The starting design was a 91-residue minibinder aimed at tumor necrosis factor alpha-induced protein 8-like protein 3. Every structure and every binding outcome described here was computed, not measured, and any of them may be mistaken.

Target sequence: MDTDSGDLSEGELSPEKEYNRNKKEAHKILKDLIKVAVKVGILYRNNQFSPEELEIVEKFRKRLNQTAMTAVSFYEVEYTFDKNVLSGLLHECKDLLHDLVQRHLTPKSHSRINRVFNHFADVDFLSALYSPEGNCRQYLKRICEGINKLLDDRII

Starting design: MSEREREVLELLKLFLEKIKEVLGDKYRSLVRYAEGFSYYQESKIGRGETITREDILEDFESFVDALSRKHPEISEKEIKELKEFLERLAR

The starting design leaned on the target with helices 2 and 3. On helix 2, the binder's R32 packed on V72 and L151 of the target, hydrogen-bonded to N148 and formed a salt bridge with D152. Further along, binder Y39 lay on Q66 and M69, and Y40 sat among F74, T80, D82 and V85. Helix 3 covered the target loop that begins at V77: binder F63 packed on V77, and K70 paired with E78. One uneasy spot was binder E49, whose negative charge lay close to the target's D82.

## Variant 1: F37I

F37I replaced an aromatic side chain in the middle of helix 2 with a smaller, branched one. The variant ranked far better than the starting design and became the reference. F37 had packed on the target's T80, while its backbone hydrogen-bonded to S73. I37 packed on S73 and Y79 instead. Nearby, the binder's Y40 gained a hydrogen bond to D82 and the backbone of G36 gained one to T70, although the backbone bonds from D59 and F63 to Y79 were lost. The smaller side chain probably suited this crowded stretch better.

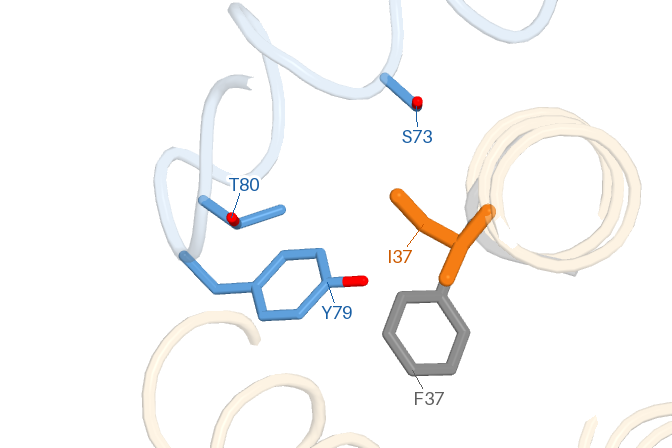
Close-up of F37I, with the old side chain in gray, the new one in orange and target residues S73, Y79 and T80 in blue. In every panel, a dashed line is a polar contact in that particular model; the description keeps to bonds found in a majority of the models.

## Variant 2: L67Q

L67Q put a polar amide in place of a greasy side chain on helix 3. Computed binding went down sharply, and the reference stayed as it was. L67 had only grazed the target's V77, and with Q67 the model settled on no trustworthy placement. So slight a contact does not explain so large a drop; the plain chemical change was the loss of a hydrophobic group.

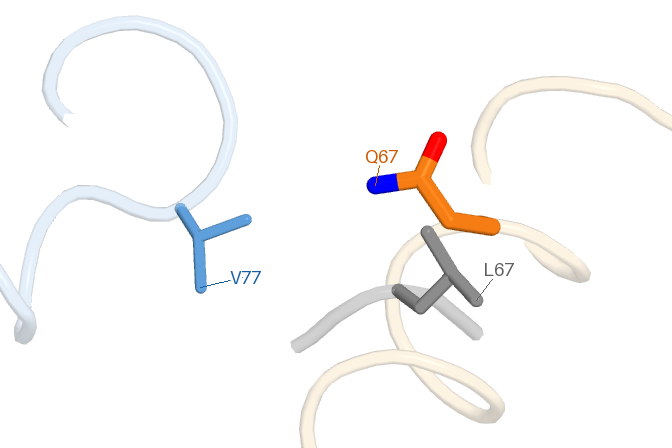
Close-up of L67Q beside target residue V77.

## Variant 3: F63H

F63H exchanged one ring for another, smaller and more polar. It was expected to be a far weaker binder than the reference, which was kept. In the reference, F63 on helix 3 packed on the target's V77 and Y79. No dependable pose came with H63, so its new contacts cannot be described. Histidine's polarity was probably a poor match for a place where phenylalanine had rested on valine and tyrosine.

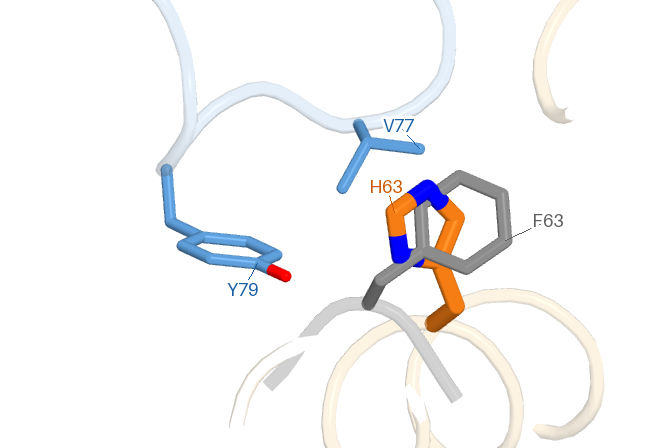
Close-up of F63H with target residues V77 and Y79.

## Variant 4: D59N + K70E

This variant joined two helix 3 substitutions: D59N removed a negative charge, and K70E turned a positive charge into a negative one. Its predicted affinity was far lower, so the reference did not change. D59 had packed on and hydrogen-bonded to the target's Y79. K70 had formed a salt bridge with E78 and reached the backbone of Y75. E70 would bring like charge towards E78, a likely source of repulsion, but the two substitutions were not separated and the modelled pose was unreliable.

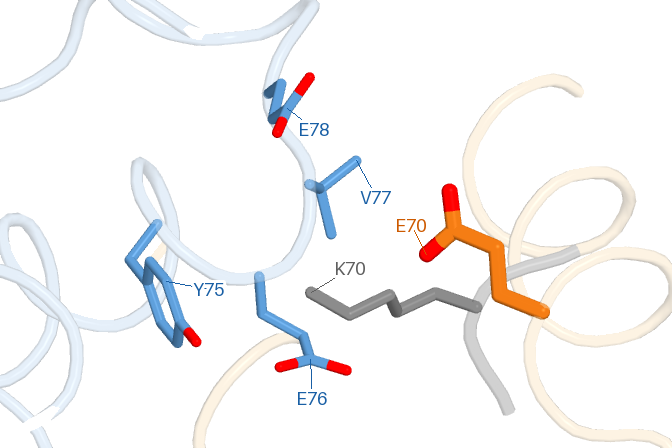
Close-up of K70E with target residues Y75, E76, V77 and E78.

## Variant 5: G36S + F63I

G36S added a small polar side chain on helix 2, and F63I removed the aromatic ring on helix 3. Together they ranked far worse, and the reference held. The backbone of G36 had hydrogen-bonded to the target's T70, while F63 had packed on V77 and Y79. Glycine has no side chain, so even serine may have been too much at so close an approach. F63I could equally have caused the loss, and without a firm pose the contacts cannot decide between them.

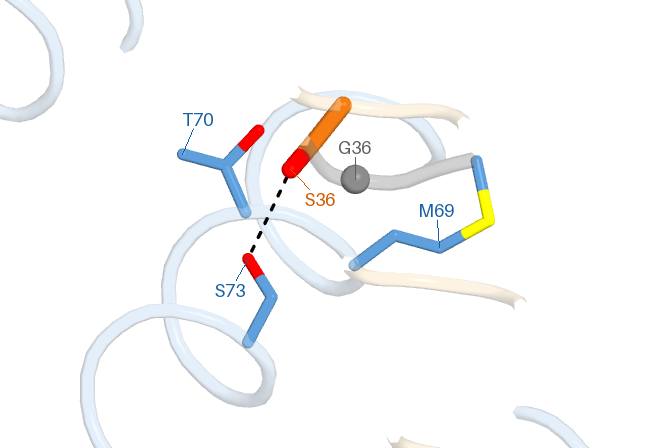
Close-up of G36S with target residues M69, T70 and S73.

## Variant 6: Y40W

Y40W swapped tyrosine for the larger tryptophan on helix 2. The model expected a much weaker binder, and the reference remained in place. Y40 had packed on the target's F74, D82 and V85 and hydrogen-bonded to D82. Tryptophan keeps the aromatic character but lacks the hydroxyl and takes up more room, so either difference may have counted. The predicted placement of W40 was too uncertain to say which.

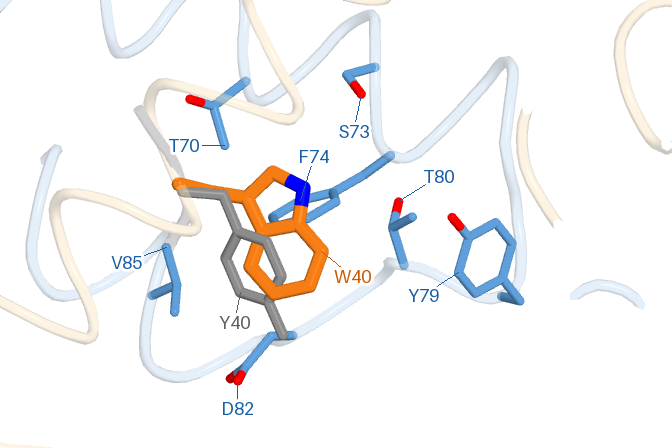
Close-up of Y40W with target residues T70, S73, F74, Y79, T80, D82 and V85.

## Variant 7: Y39N

Y39N traded a large aromatic side chain for a short polar one. Computed binding dropped steeply, leaving the reference untouched. On helix 2, Y39 had packed on the target's Q66 and M69. Asparagine offers far less surface to cover them, which probably contributed to the loss, though the model gave no pose for N39 that could be relied on.

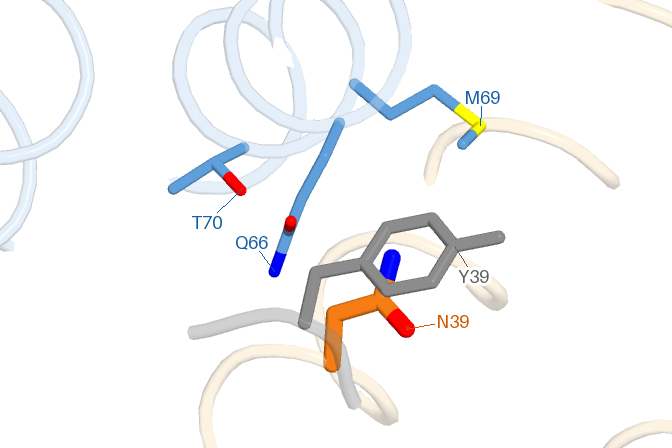
Close-up of Y39N with target residues Q66, M69 and T70.

## Variant 8: F63H + R69N

This variant paired F63H with R69N, which removed a positive charge one helical turn and a half further along helix 3. It ranked far below the reference, which was not replaced. F63 had packed on the target's V77 and Y79, whereas R69 had no steady contact with the target. F63H had already been predicted to be very harmful alone, so this result says little about R69N. Again, no firm pose emerged.

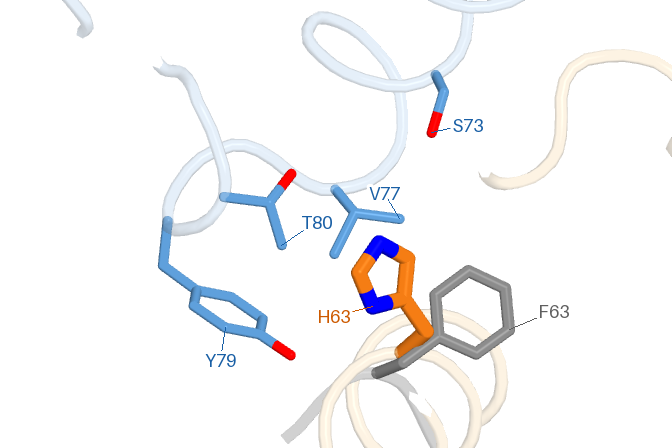
Close-up of F63H with target residues S73, V77, Y79 and T80.

## Variant 9: A66V

A66V enlarged a small hydrophobic side chain on helix 3. This variant ranked better than the reference and took its place. A66 had packed on the target's V77 and Y79; V66 packed on V77 and E78. Elsewhere, I37 gained packing on V77 and Y40 gained packing on Y79, while R32 lost its hydrogen bond to N148 and Y33 lost its packing on S73 and V77. Valine's extra bulk probably filled the space beside V77 better, still without adding polarity.

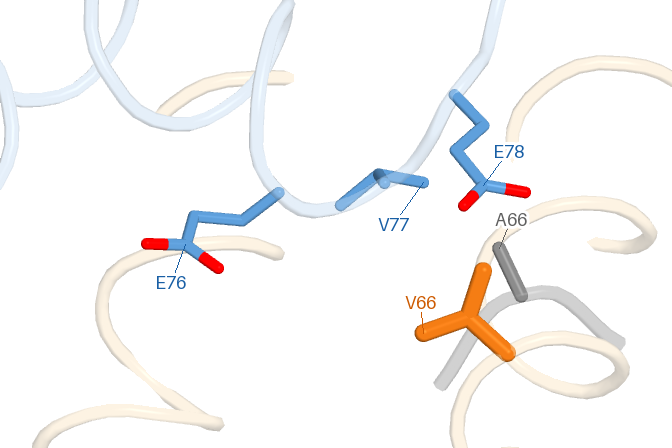
Close-up of A66V with target residues E76, V77 and E78, the old binder laid onto the new pose.

## Variant 10: E61M

E61M replaced a charged side chain on helix 3 with a long hydrophobic one. Predicted affinity was about the same, and the reference was retained. Neither E61 nor M61 made steady contact with the target, which fits the lack of any clear change.

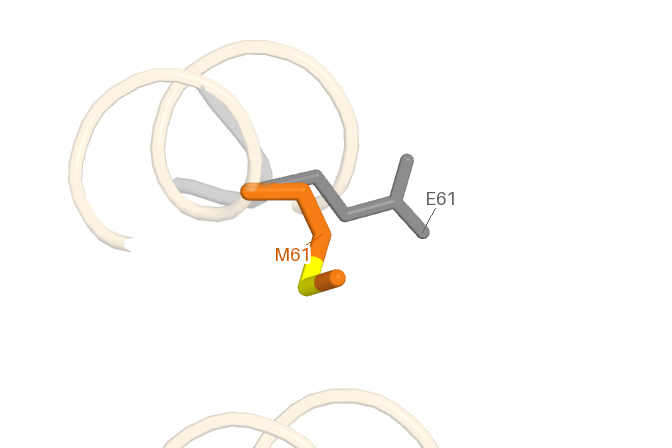
Close-up of E61M, with no target residue near enough to be drawn.

## Variant 11: I37F + R47Q

I37F restored the starting design's phenylalanine, and R47Q removed a positive charge at the far end of helix 2. The pair was expected to bind far more weakly, so the reference stood. I37 had packed on the target's V77 and Y79; F37 packed on T80, with its backbone again bonded to S73. The hydrogen bonds from G36 to T70 and from Y40 to D82 disappeared. R47 had packed on V85, which Q47 only just reached. The returning bulk at position 37 may have disturbed its neighbors, but this variant alone cannot divide the blame.

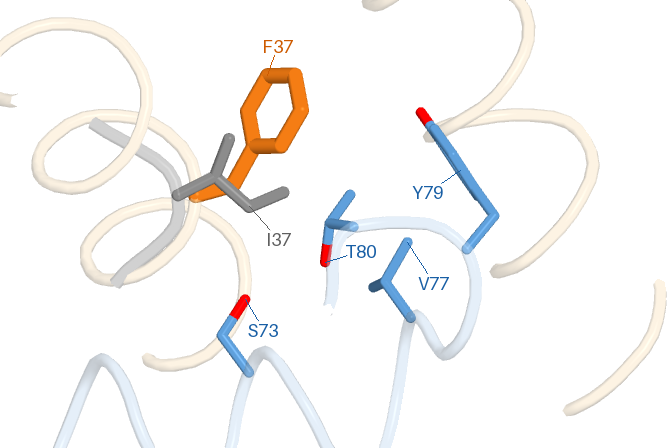
Close-up of I37F with target residues S73, V77, Y79 and T80.

## Variant 12: E49I

E49I replaced a negative charge in the loop after helix 2 with a hydrophobic side chain. It ranked far worse, and the reference was kept. This is puzzling at first sight, because E49 had sat near the like-charged D82 of the target and I49 removed that clash without making a steady contact of its own. Other contacts shifted: G36 lost its bond to T70, and both I37 and Y40 lost packing on Y79, while R32 regained its hydrogen bond to N148. These shifts accompany the drop but do not clearly explain it.

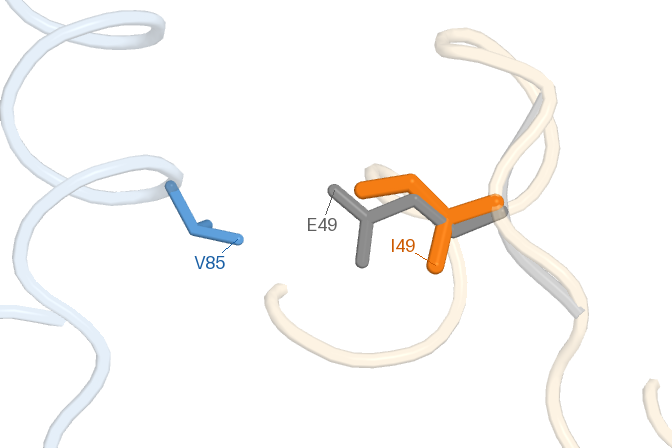
Close-up of E49I with target residue V85.

## Variant 13: Y40V + K70H

Y40V removed an aromatic ring and its hydroxyl from helix 2, and K70H replaced a lysine on helix 3. Computed binding fell a long way, and the reference was unchanged. Y40 had packed on the target's F74, Y79, D82 and V85 and hydrogen-bonded to D82; K70 had held a salt bridge with E78. Valine can offer neither the ring nor the hydrogen bond, a probable handicap, but K70H may also have contributed. The model did not place either new side chain reliably.

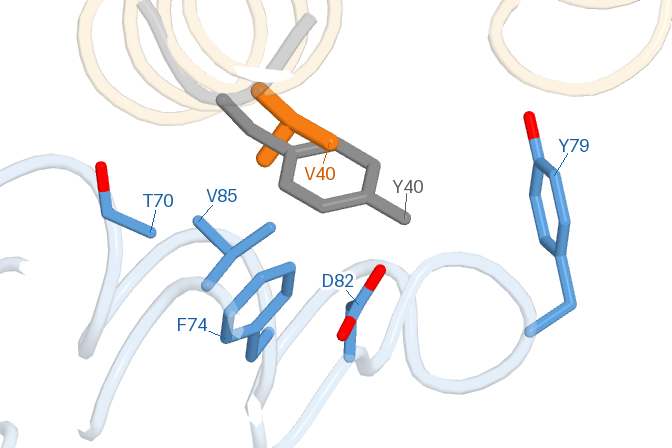
Close-up of Y40V with target residues T70, F74, Y79, D82 and V85.

## Variant 14: I37F

I37F was made here as a single substitution. The variant ranked far worse, so the reference stayed. The contacts changed much as they had alongside R47Q: packing on the target's V77 and Y79 gave way to packing on T80, and the bonds from G36 to T70 and Y40 to D82 were lost. Phenylalanine at position 37 was therefore enough for a large predicted loss by itself, probably because of its size.

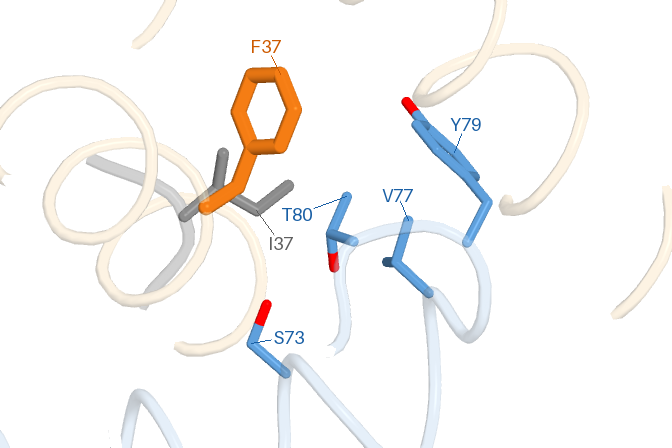
Close-up of I37F as a single substitution, with target residues S73, V77, Y79 and T80.

## Variant 15: R32K + K44R

Both substitutions, R32K and K44R, lay on helix 2 and exchanged one positive side chain for another. Together they ranked better, and this variant became the reference. R32 had packed on the target's M69 and L151 and paired with D152. K32 kept all of that and added packing and a hydrogen bond to N148. R44, like K44 before it, made only marginal contact, now with V85 alone. R28 also gained a hydrogen bond to the backbone of D152. The new contacts at K32 are a plausible reason, but K44R was never tested apart.

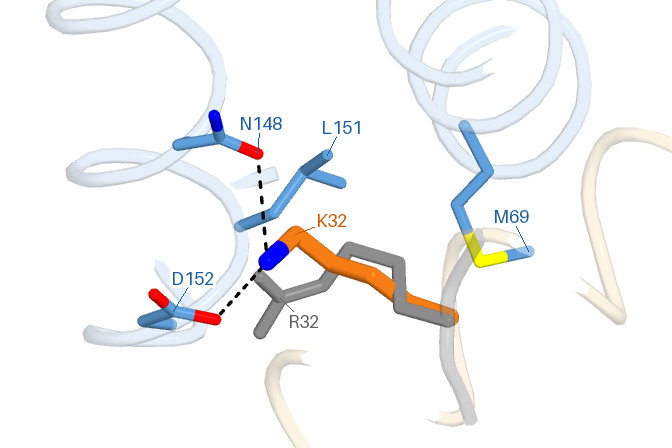
Close-up of R32K with target residues M69, N148, L151 and D152.

## Variant 16: I37Q

I37Q put a polar side chain at position 37. Its predicted affinity was far lower, and the reference was not replaced. Q37 actually gained hydrogen bonds to the target's S73 and T80 and still packed on V77, but it lost I37's packing on Y79. Y33 also lost its hydrogen bond to N148, and R28 its bond to the backbone of D152. Burying a polar amide probably cost more than the new bonds returned.

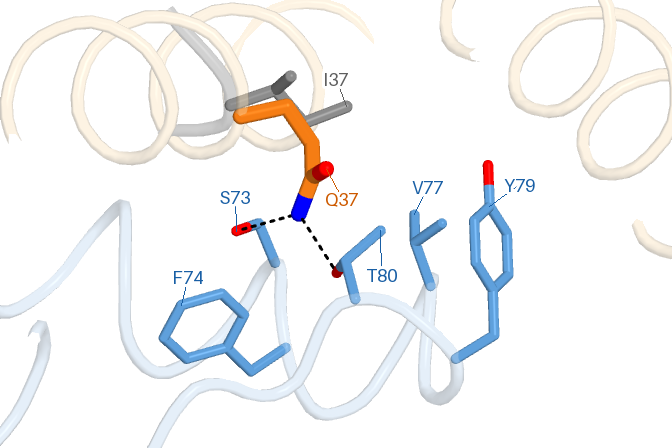
Close-up of I37Q with target residues S73, F74, V77, Y79 and T80.

## The final design

The best design overall was the variant carrying F37I, A66V, R32K and K44R, which ranked far better than the starting design. Its interface was modelled with confidence.

Final design: MSEREREVLELLKLFLEKIKEVLGDKYRSLVKYAEGISYYQESRIGRGETITREDILEDFESFVDVLSRKHPEISEKEIKELKEFLERLAR

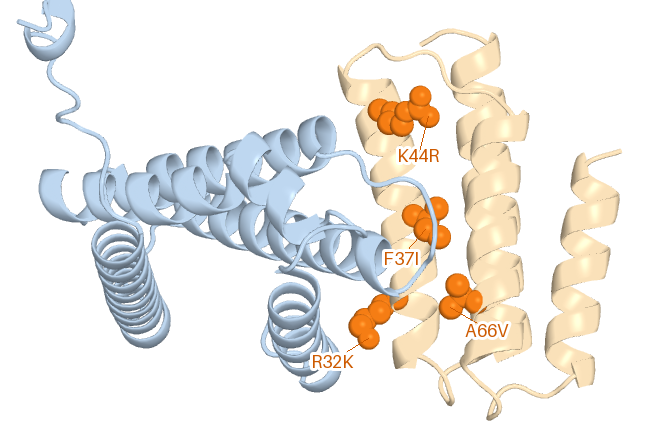
The whole final complex, with the target in pale blue, the binder in pale orange and the side chains that differ from the start as orange spheres.

## What this target wants from a binder

The predictions favor a medium-sized, purely hydrophobic side chain at position 37, facing V77 and Y79 of the target. Isoleucine outranked both the larger phenylalanine and the polar glutamine, even though glutamine formed more hydrogen bonds. Position 66, beside V77, favored valine over alanine.

Aromatic side chains appear to carry much of the rest. Y39 covers the helix around Q66, and Y40 combines packing with a hydrogen bond to D82; tryptophan did poorly there, as did valine, though valine came with K70H. F63 should stay, since histidine alone was predicted to be very costly; isoleucine was tried only alongside G36S. L67 also favored staying hydrophobic, for reasons its contacts do not show.

Charge matters at the edges. A positive side chain at position 32 suits D152, and lysine may suit it better than arginine, with the doubt that K44R came too. A positive K70 suits E78, though both changes there were made in company. Keeping E49 was favored despite its closeness to D82, a warning against removing an apparent clash on sight. Position 61 looks free to vary, at least as far as methionine.